The target is an IclR-ED domain-containing protein from Rhizobiaceae.

Target sequence: MGMRLPACCTASGRALLAAMTDEEVKTLYPDEKLPQVTKASTETRTELLAILAEARRKGYAVEKGGTRPHMHSYGARVINSQGRSTAGVAVMLYEGDATPDVESKVVTAVQELANRLSRFGQILA

Starting minibinder: MYFDYDTKKDVPPDSVSRETFREIREEALRVLRENGLTTDISLVIFPAGDGPPPSDDPIQINLRLN

Here is the predicted structure of the unmutated complex.
């Protein structure tokens, strides 16, 4: 059985949410207080919307400690040929492995992987 | 909840064939190596599906790059 994690707490979920309008996100999270998985989870929808705007601008999402302490995650969304999201993908590291050099390479890699996974979009969708 | 980084177990979900899982794994390995990564990494893919994201079984792949 797969564990269901709130999309607002994961890098892959945030990448998928960033493709939605703020109003669509408010429909998914009608309350200002968000689900909490750890003490580092983003607490408010207002904060989440700011995080999603940044992810939208950068083309990837970052999440640190919000699902598991000491876990850093970097996510991107997979888009089919029609521009629809078919998956969110995340690379996860323990923070002890997440040096600045590794982090930079992971960000590049997750974006490139998401782009290449588009050929699996029919299968993933 | 957490991914079991220590067991490094690759388990395809029921919704993805073993061949599709293998293809995704090989592409991910190629991309990570092309970017000079040498540390072990957990890759999680959540299909978007019809439900709220993430709503389906994740594809979890532990990639051994060293």
């Amino acid at each position: 059985m797969g564990m269901r994690l709130p999309a607002c707490c994961t890098a892959s979920g945030r990448a998928l949410l960033a493709a939605m309008t703020d109003e669509e996100v408010k429909t998914l999270y009608p309350d200002e207080k968000l689900p909490q998985v750890t003490k580092a989870s983003t607490e408010t929808r207002t904060e989440l919307l700011a995080i999603l705007a940044e992810a939208r601008r950068k083309g990837y999402a970052v999440e640190k400690g919000g699902t598991r302490p000491h876990m850093h995650s970097y996510g991107a969304r997979v888009i089919n040929s029609q521009g629809r999201s078919t998956a969110g993908v995340a690379v996860m590291l323990y923070e002890g492995d997440a040096t600045p050099d590794v982090e930079s390479k992971v960000v590049t890699a997750v974006q490139e992987l998401a782009n290449r996974l588009s050929r699996f979009g029919q299968i993933l969708a | 909840m957490y991914f079991d980084y220590d067991t490094k177990k690759d388990v395809p979900p029921d919704s993805v064939s073993r061949e599709t899982f293998r293809e995704i794994r090989e592409e991910a390995l190629r991309v990570l190596r092309e970017n000079g990564l040498t540390t072990d990494i957990s890759l999680v893919i959540f299909p978007a599906g019809d439900g709220p994201p993430p709503s389906d079984d994740p594809i979890q792949i532990n990639l051994r790059l060293n």

All structures and binding effects described here were computed, and none were measured.

## Step 1: positions 24, 27, 37 and 45

I24→L/E27→D/L37→E/I45→F greatly reduced predicted binding relative to the starting design, which remained the parent (the best design so far). In the parent, I24 lay against target L117 and F120, E27 formed salt bridges with target R116 and R119, and L37 rested on target K105 and V106. I45 had no stable contact. The mutant could not be placed reliably on the target, so the damage cannot be traced to one mutation.

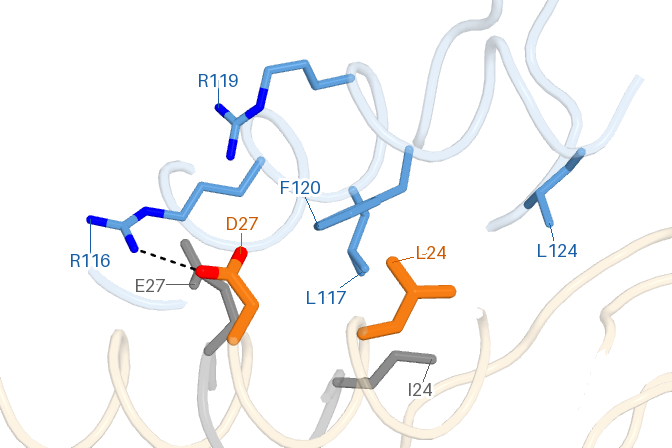
E27→D and I24→L near target R116, L117, R119 and F120, with old side chains gray, new ones orange and target residues blue. In every panel, a dashed line is a polar contact in that particular model; only those that persist from model to model count as bonds in the text.

## Step 2: positions 3, 23, 24 and 36

F3→L/E23→N/I24→Y/G36→A underperformed the parent in silico and was dropped. The binder shifted, and its M1, L3 and Y5 made backbone hydrogen bonds with the target's N-terminal stretch. On the binder's helix, however, both mutated positions lost target F120, and E27 lost its salt bridge to target R119. A36 changed little. The weakened helix contacts may have outweighed the new pairing.

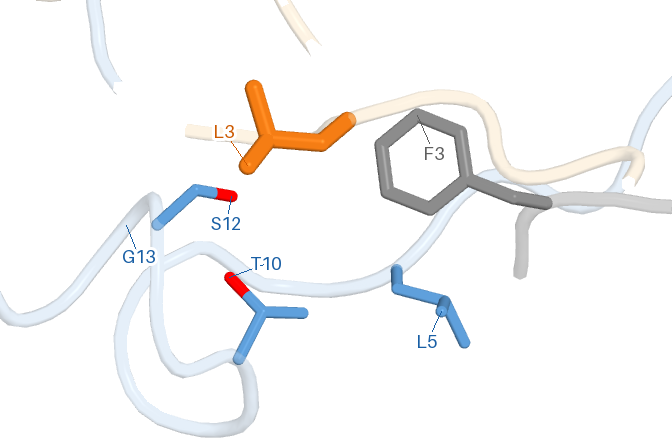
F3→L near target L5, T10, S12 and G13, with the old binder laid onto the new pose.

## Step 3: positions 5 and 46

Y5→A/F46→Y left predicted binding essentially unchanged, and the parent was kept. Binder Y5 had only grazed target M92, so alanine had little to lose. In a shifted pose, Y46 made a backbone hydrogen bond with target G88 and binder D50 paired with target R84, without a net benefit.

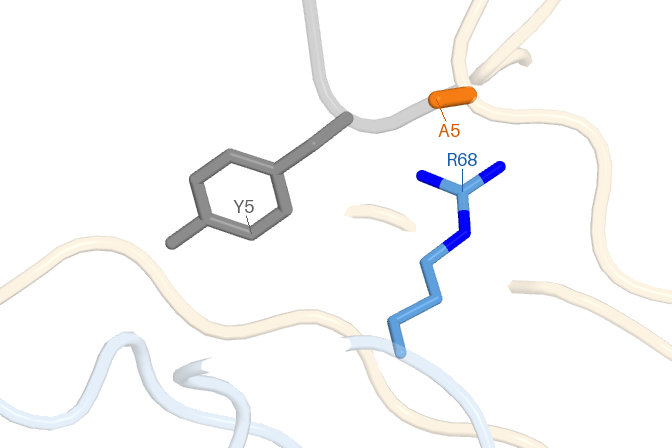
Y5→A near target R68, with the old binder laid onto the new pose.

## Step 4: position 53

With P53→E, predicted binding stayed about level, and the mutation was not retained. The loop proline had brushed target A7, and glutamate only brushed A7 and Y29. The pose moved, bringing binder S42 and V44 onto target M92 and P47 onto target L124, but to no clear advantage.

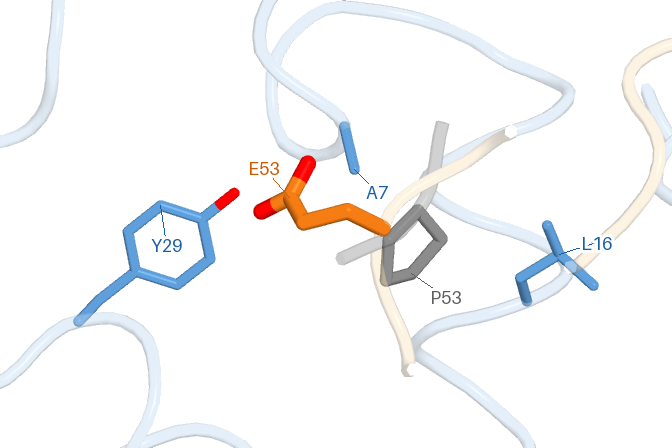
P53→E near target A7, L16 and Y29.

## Step 5: position 37

L37→E, this time alone, was predicted to bind more weakly and was discarded. Leucine had covered target K105 and V106, whereas glutamate kept only V106 and formed no salt bridge with the lysine. This loop position probably favors a nonpolar group against the lysine's hydrocarbon stem. Contacts gained as the binder shifted did not compensate.

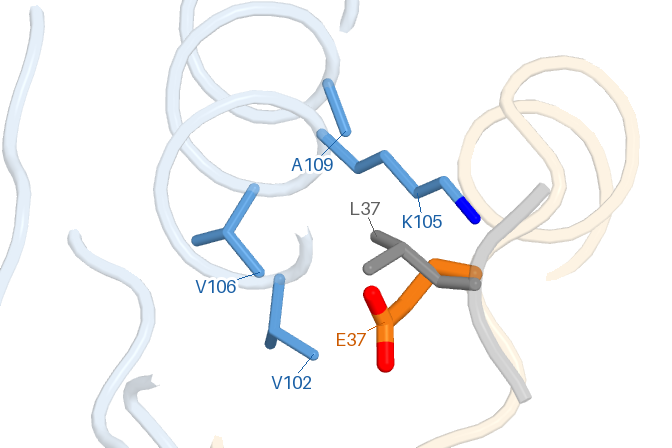
L37→E near target V102, K105, V106 and A109.

## Step 6: positions 6, 41, 46 and 47

D6→E/I41→L/F46→I/P47→R improved predicted binding and became the new parent. None of the old residues had held a stable contact, and E6 still had none. In the new pose, the binder's second strand engaged the target: L41 met target V91 and L93, R47 lay on target L124, and I46 settled against target S12, L16 and G88, with a backbone hydrogen bond to G88.

Isoleucine suits strands, and replacing proline restores a backbone NH, so better strand pairing is a plausible explanation. No mutation was tested alone.

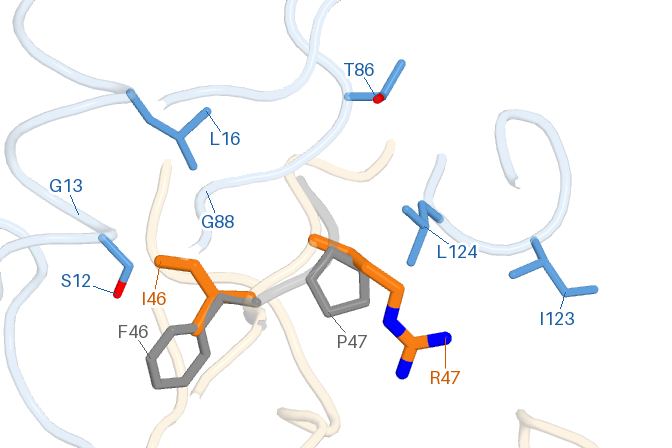
F46→I and P47→R near target S12, L16, G88 and L124.

## Step 7: positions 27, 28, 31 and 44

Predicted binding fell sharply with E27→D/A28→V/V31→A/V44→I, so the parent stood. Binder V31 had sat among target A109, E112, L113 and R116, while alanine reached only L113. D27 kept the salt bridge to target R119 but lost R116, and V28 still touched target L113. I44 kept its backbone bond to target A90 but left M92. Thinner packing between the helices is one likely contributor.

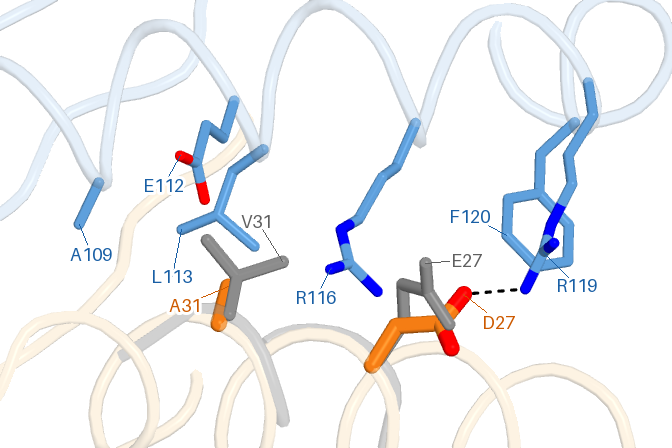
V31→A and E27→D near target A109, E112, L113, R116 and R119.

## Step 8: position 52

P52→E made no appreciable difference to predicted binding and was not carried forward. Neither residue had a lasting contact with the target, consistent with a loop position that tolerates a charge.

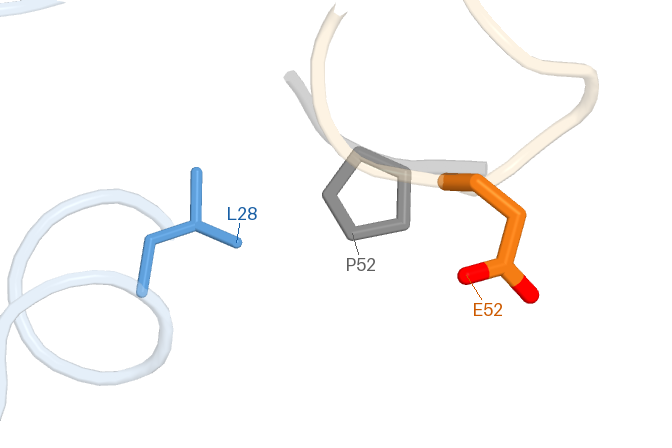
P52→E near target L28.

## Step 9: position 32

L32→F outperformed the parent in silico and replaced it. Leucine on the binder's helix had only skimmed target A109. Phenylalanine reached V91 on the target's strand and A109, V110 and L113 on its helix, apparently filling a hydrophobic pocket that leucine left partly empty. Nearby, binder L43 took over from L41 against target V91.

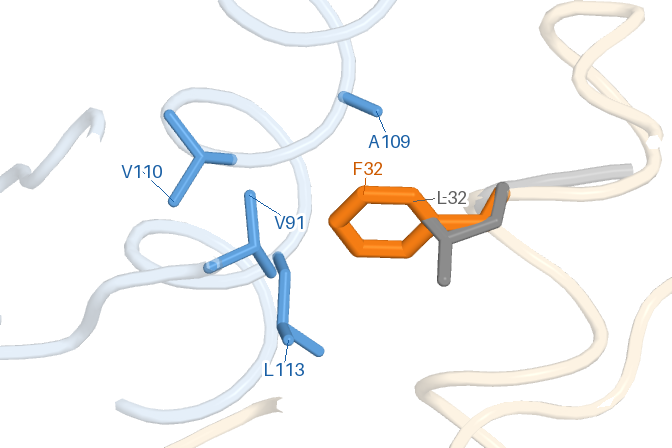
L32→F among target V91, A109, V110 and L113.

## Step 10: positions 34, 35, 37 and 45

E34→D/N35→S/L37→F/I45→Q was predicted to bind far more weakly and was set aside. The shorter D34 lost the salt bridge to target R116, and S35 lost the hydrogen bond to target E112. Polar Q45 gave up isoleucine's contacts with target V89 and L117. F37 still lay on target K105 and V106, but the pose shifted and binder F32 came away from target V110 and L113. Any of these losses could have mattered.

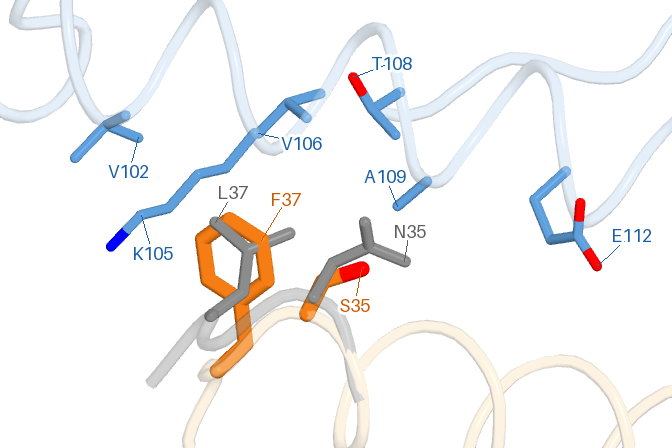
L37→F and N35→S near target K105, V106, A109 and E112.

## Step 11: position 42

For S42→L, predicted binding was about the same, and serine stayed. Both residues made a backbone hydrogen bond with target M92. That bond needs no particular side chain, which probably explains the tolerance.

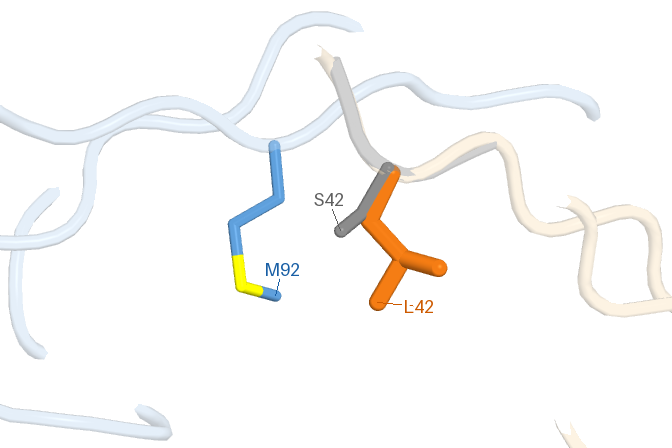
S42→L beside target M92.

## Step 12: positions 3 and 27

F3→Y/E27→A performed on a par with the parent in silico and was not adopted. Binder F3 had rested on target A7 and L16, while tyrosine only grazed target G2 and M3. A27 lost the salt bridges to target R116 and R119. Those exposed ion pairs may be worth little, although new contacts, including binder D56 with target R4, could have offset their loss.

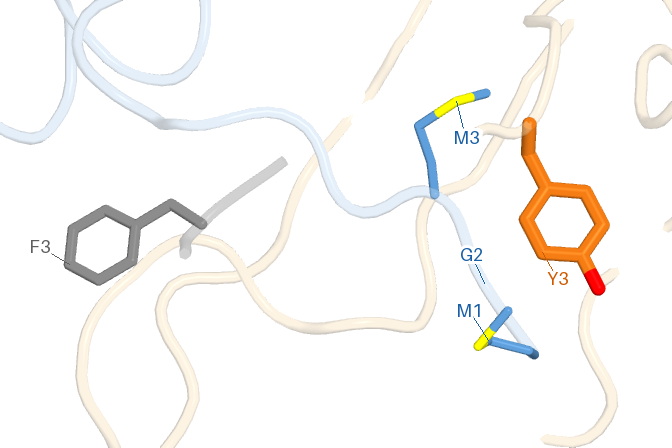
F3→Y near target M1, G2 and M3, with the old binder laid onto the new pose.

## Step 13: position 43

L43→F reduced predicted binding, and leucine was kept. The ring touched the same target residues, V91 and L113, but binder F32 lost target V110 and binder V44 moved from target A90 to M92. A second aromatic here may crowd the pocket that F32 already occupies.

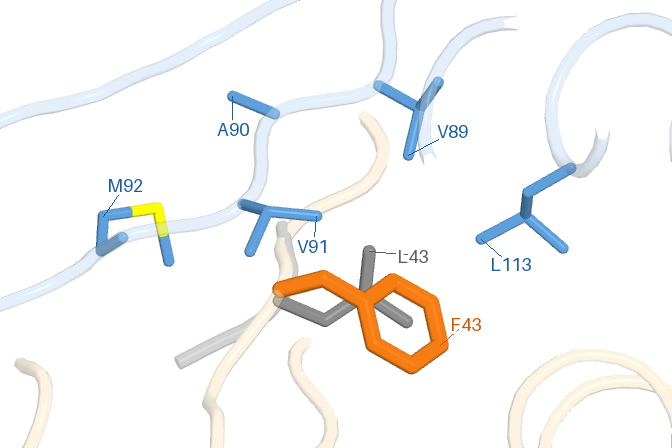
L43→F near target V89, V91 and L113.

## Step 14: positions 30, 31, 43 and 53

R30→D/V31→F/L43→M/P53→W underperformed by a wide margin in silico and was dropped. D30 removed a like-charge clash with target R116, and W53 reached target L28. However, F31 lacked valine's contact with target A109, M43 left target V91 and L113, and binder F32 again lost target V110. Disruption of the hydrophobic core seems to have outweighed the peripheral gains.

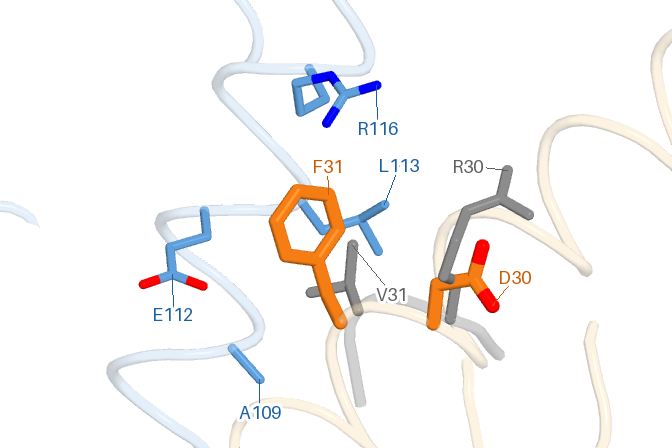
V31→F and R30→D near target A109, E112, L113 and R116.

## Step 15: positions 46 and 47

The I46→F/R47→E mutant was predicted to bind more weakly, leaving the parent in place. F46 kept the backbone bond to target G88 but lost isoleucine's packing against target S12, L16 and G88. E47 only skirted target L124, where arginine had lain. This end of the strand probably fitted less snugly, though the two effects cannot be separated.

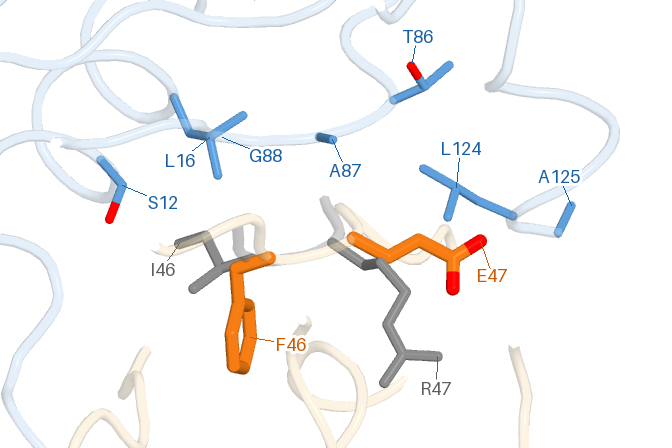
I46→F and R47→E near target S12, L16, G88 and L124.

## Step 16: positions 28, 37, 47 and 52

A28→V/L37→F/R47→W/P52→M greatly reduced predicted binding and was rejected. V28 and F37 kept their predecessors' contacts. W47 spread from target L124 onto A87, F120 and G121, and M52 found target L16, L17 and L28. Despite this extra packing, binder F32 lost target V110 and L113. Added bulk may have wedged the binder's helix away from the pocket.

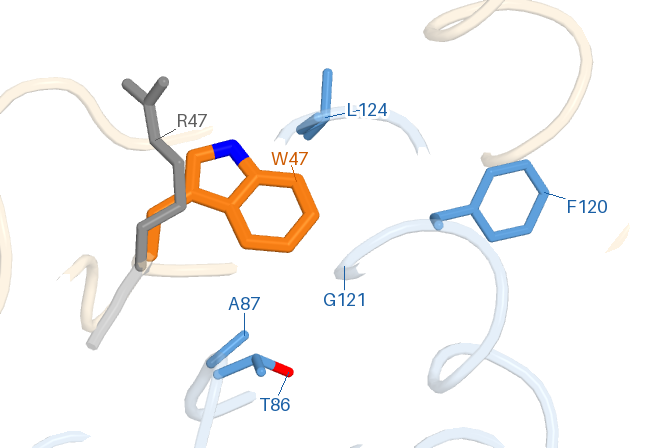
R47→W near target A87, F120, G121 and L124.

## Step 17: positions 48 and 56

Predicted binding improved with A48→L/D56→S, which became the parent. L48 preserved alanine's backbone bond to target T86 and its packing on L16 and T86, while also reaching target S85. Position 56 had no stable contact before or after, and binder D4 gained a salt bridge with target R4. Leucine's longer reach is the more visible explanation, but removing the aspartate may have helped indirectly.

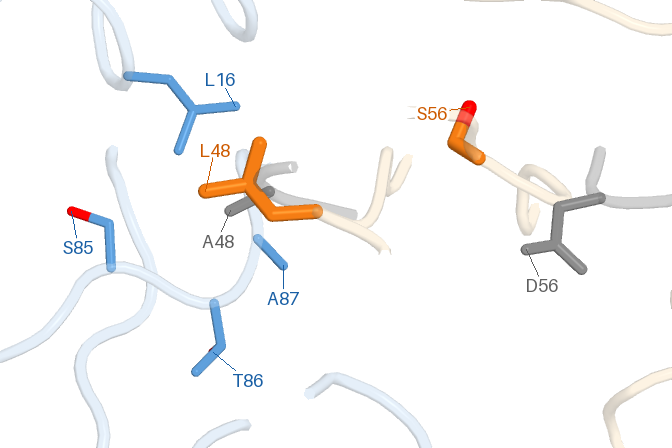
A48→L and D56→S, with target L16, S85, T86 and A87.

## Step 18: positions 7, 32, 47 and 48

T7→K/F32→L/R47→E/L48→A was predicted to bind much more weakly and was not kept. Position 7 stayed clear of the target. L32 only grazed target V91 and A109, A48 gave up target S85, and E47 still touched target L124 but lost arginine's hydrogen bond to the backbone of target I123. Binder M1 also lost contacts. Since position 32 had mattered alone in step 9, emptying its pocket probably contributed.

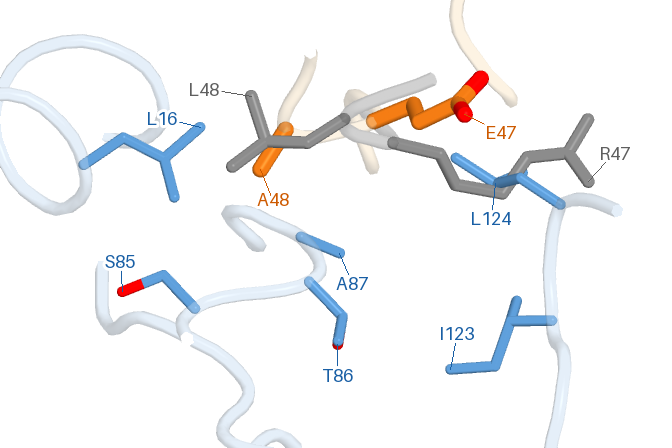
L48→A and R47→E near target L16, S85, T86, I123 and L124.

## Step 19: position 12

P12→R underperformed in silico, so proline stayed. Neither residue had a stable target contact, so direct interactions do not explain the result. Binder M1 lost target M20 and L28, and binder F32 lost target V110, hinting that the proline helps shape the binder.

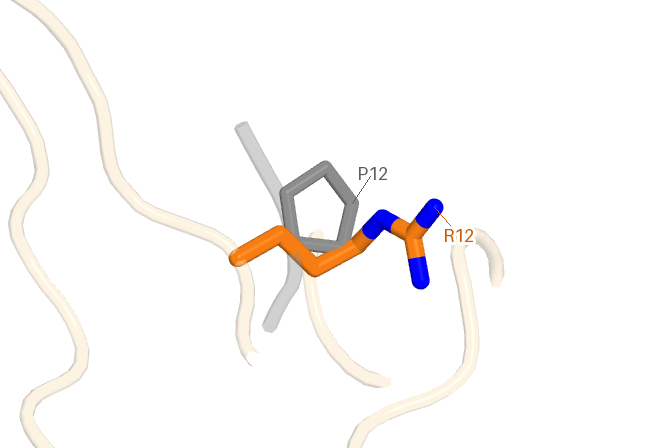
P12→R, with no target residue close enough to be drawn.

## The final design and what the target favors

The best design came from step 17 and carried D6→E/L32→F/I41→L/F46→I/P47→R/A48→L/D56→S. It was predicted to bind far more tightly than the starting design, with a confidently modelled interface.

Final sequence: MYFDYETKKDVPPDSVSRETFREIREEALRVFRENGLTTDLSLVIIRLGDGPPPSSDPIQINLRLN

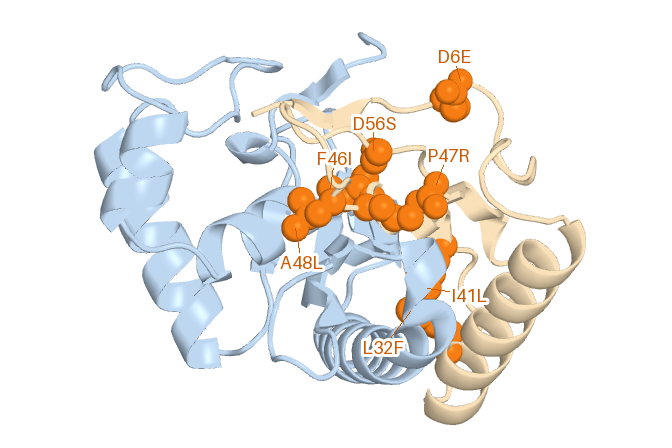
The whole final complex, with the target pale blue, the binder pale orange and side chains that differ from the start as orange spheres.

The predictions favor a binder that lays a helix along the target's C-terminal helix and pairs a strand with target T86 to M92. The clearest side-chain preference is phenylalanine at binder position 32, among target V91, A109, V110 and L113. Its contact with V110 vanished in many of the designs that later underperformed. Beside it, leucine is favored over phenylalanine at position 43, and over glutamate at position 37.

Other preferences rest on combined mutations and are less certain. They include compact valine at binder position 31 and aliphatic residues at 24, 41, 45, 46 and 48, facing nonpolar target surfaces such as L117, L93, V89 and L16. Arginine at 47 suits target L124 and the backbone of I123. The binder's N-terminus also pairs with the target's, while binder positions 42, 52 and 53 tolerated the substitutions tried singly.

The predictions argue against crowding F32, putting acidic or polar residues on the nonpolar contacts, and replacing binder P12 with arginine. Extra peripheral packing or salt bridges did not rescue designs whose hydrophobic core had loosened.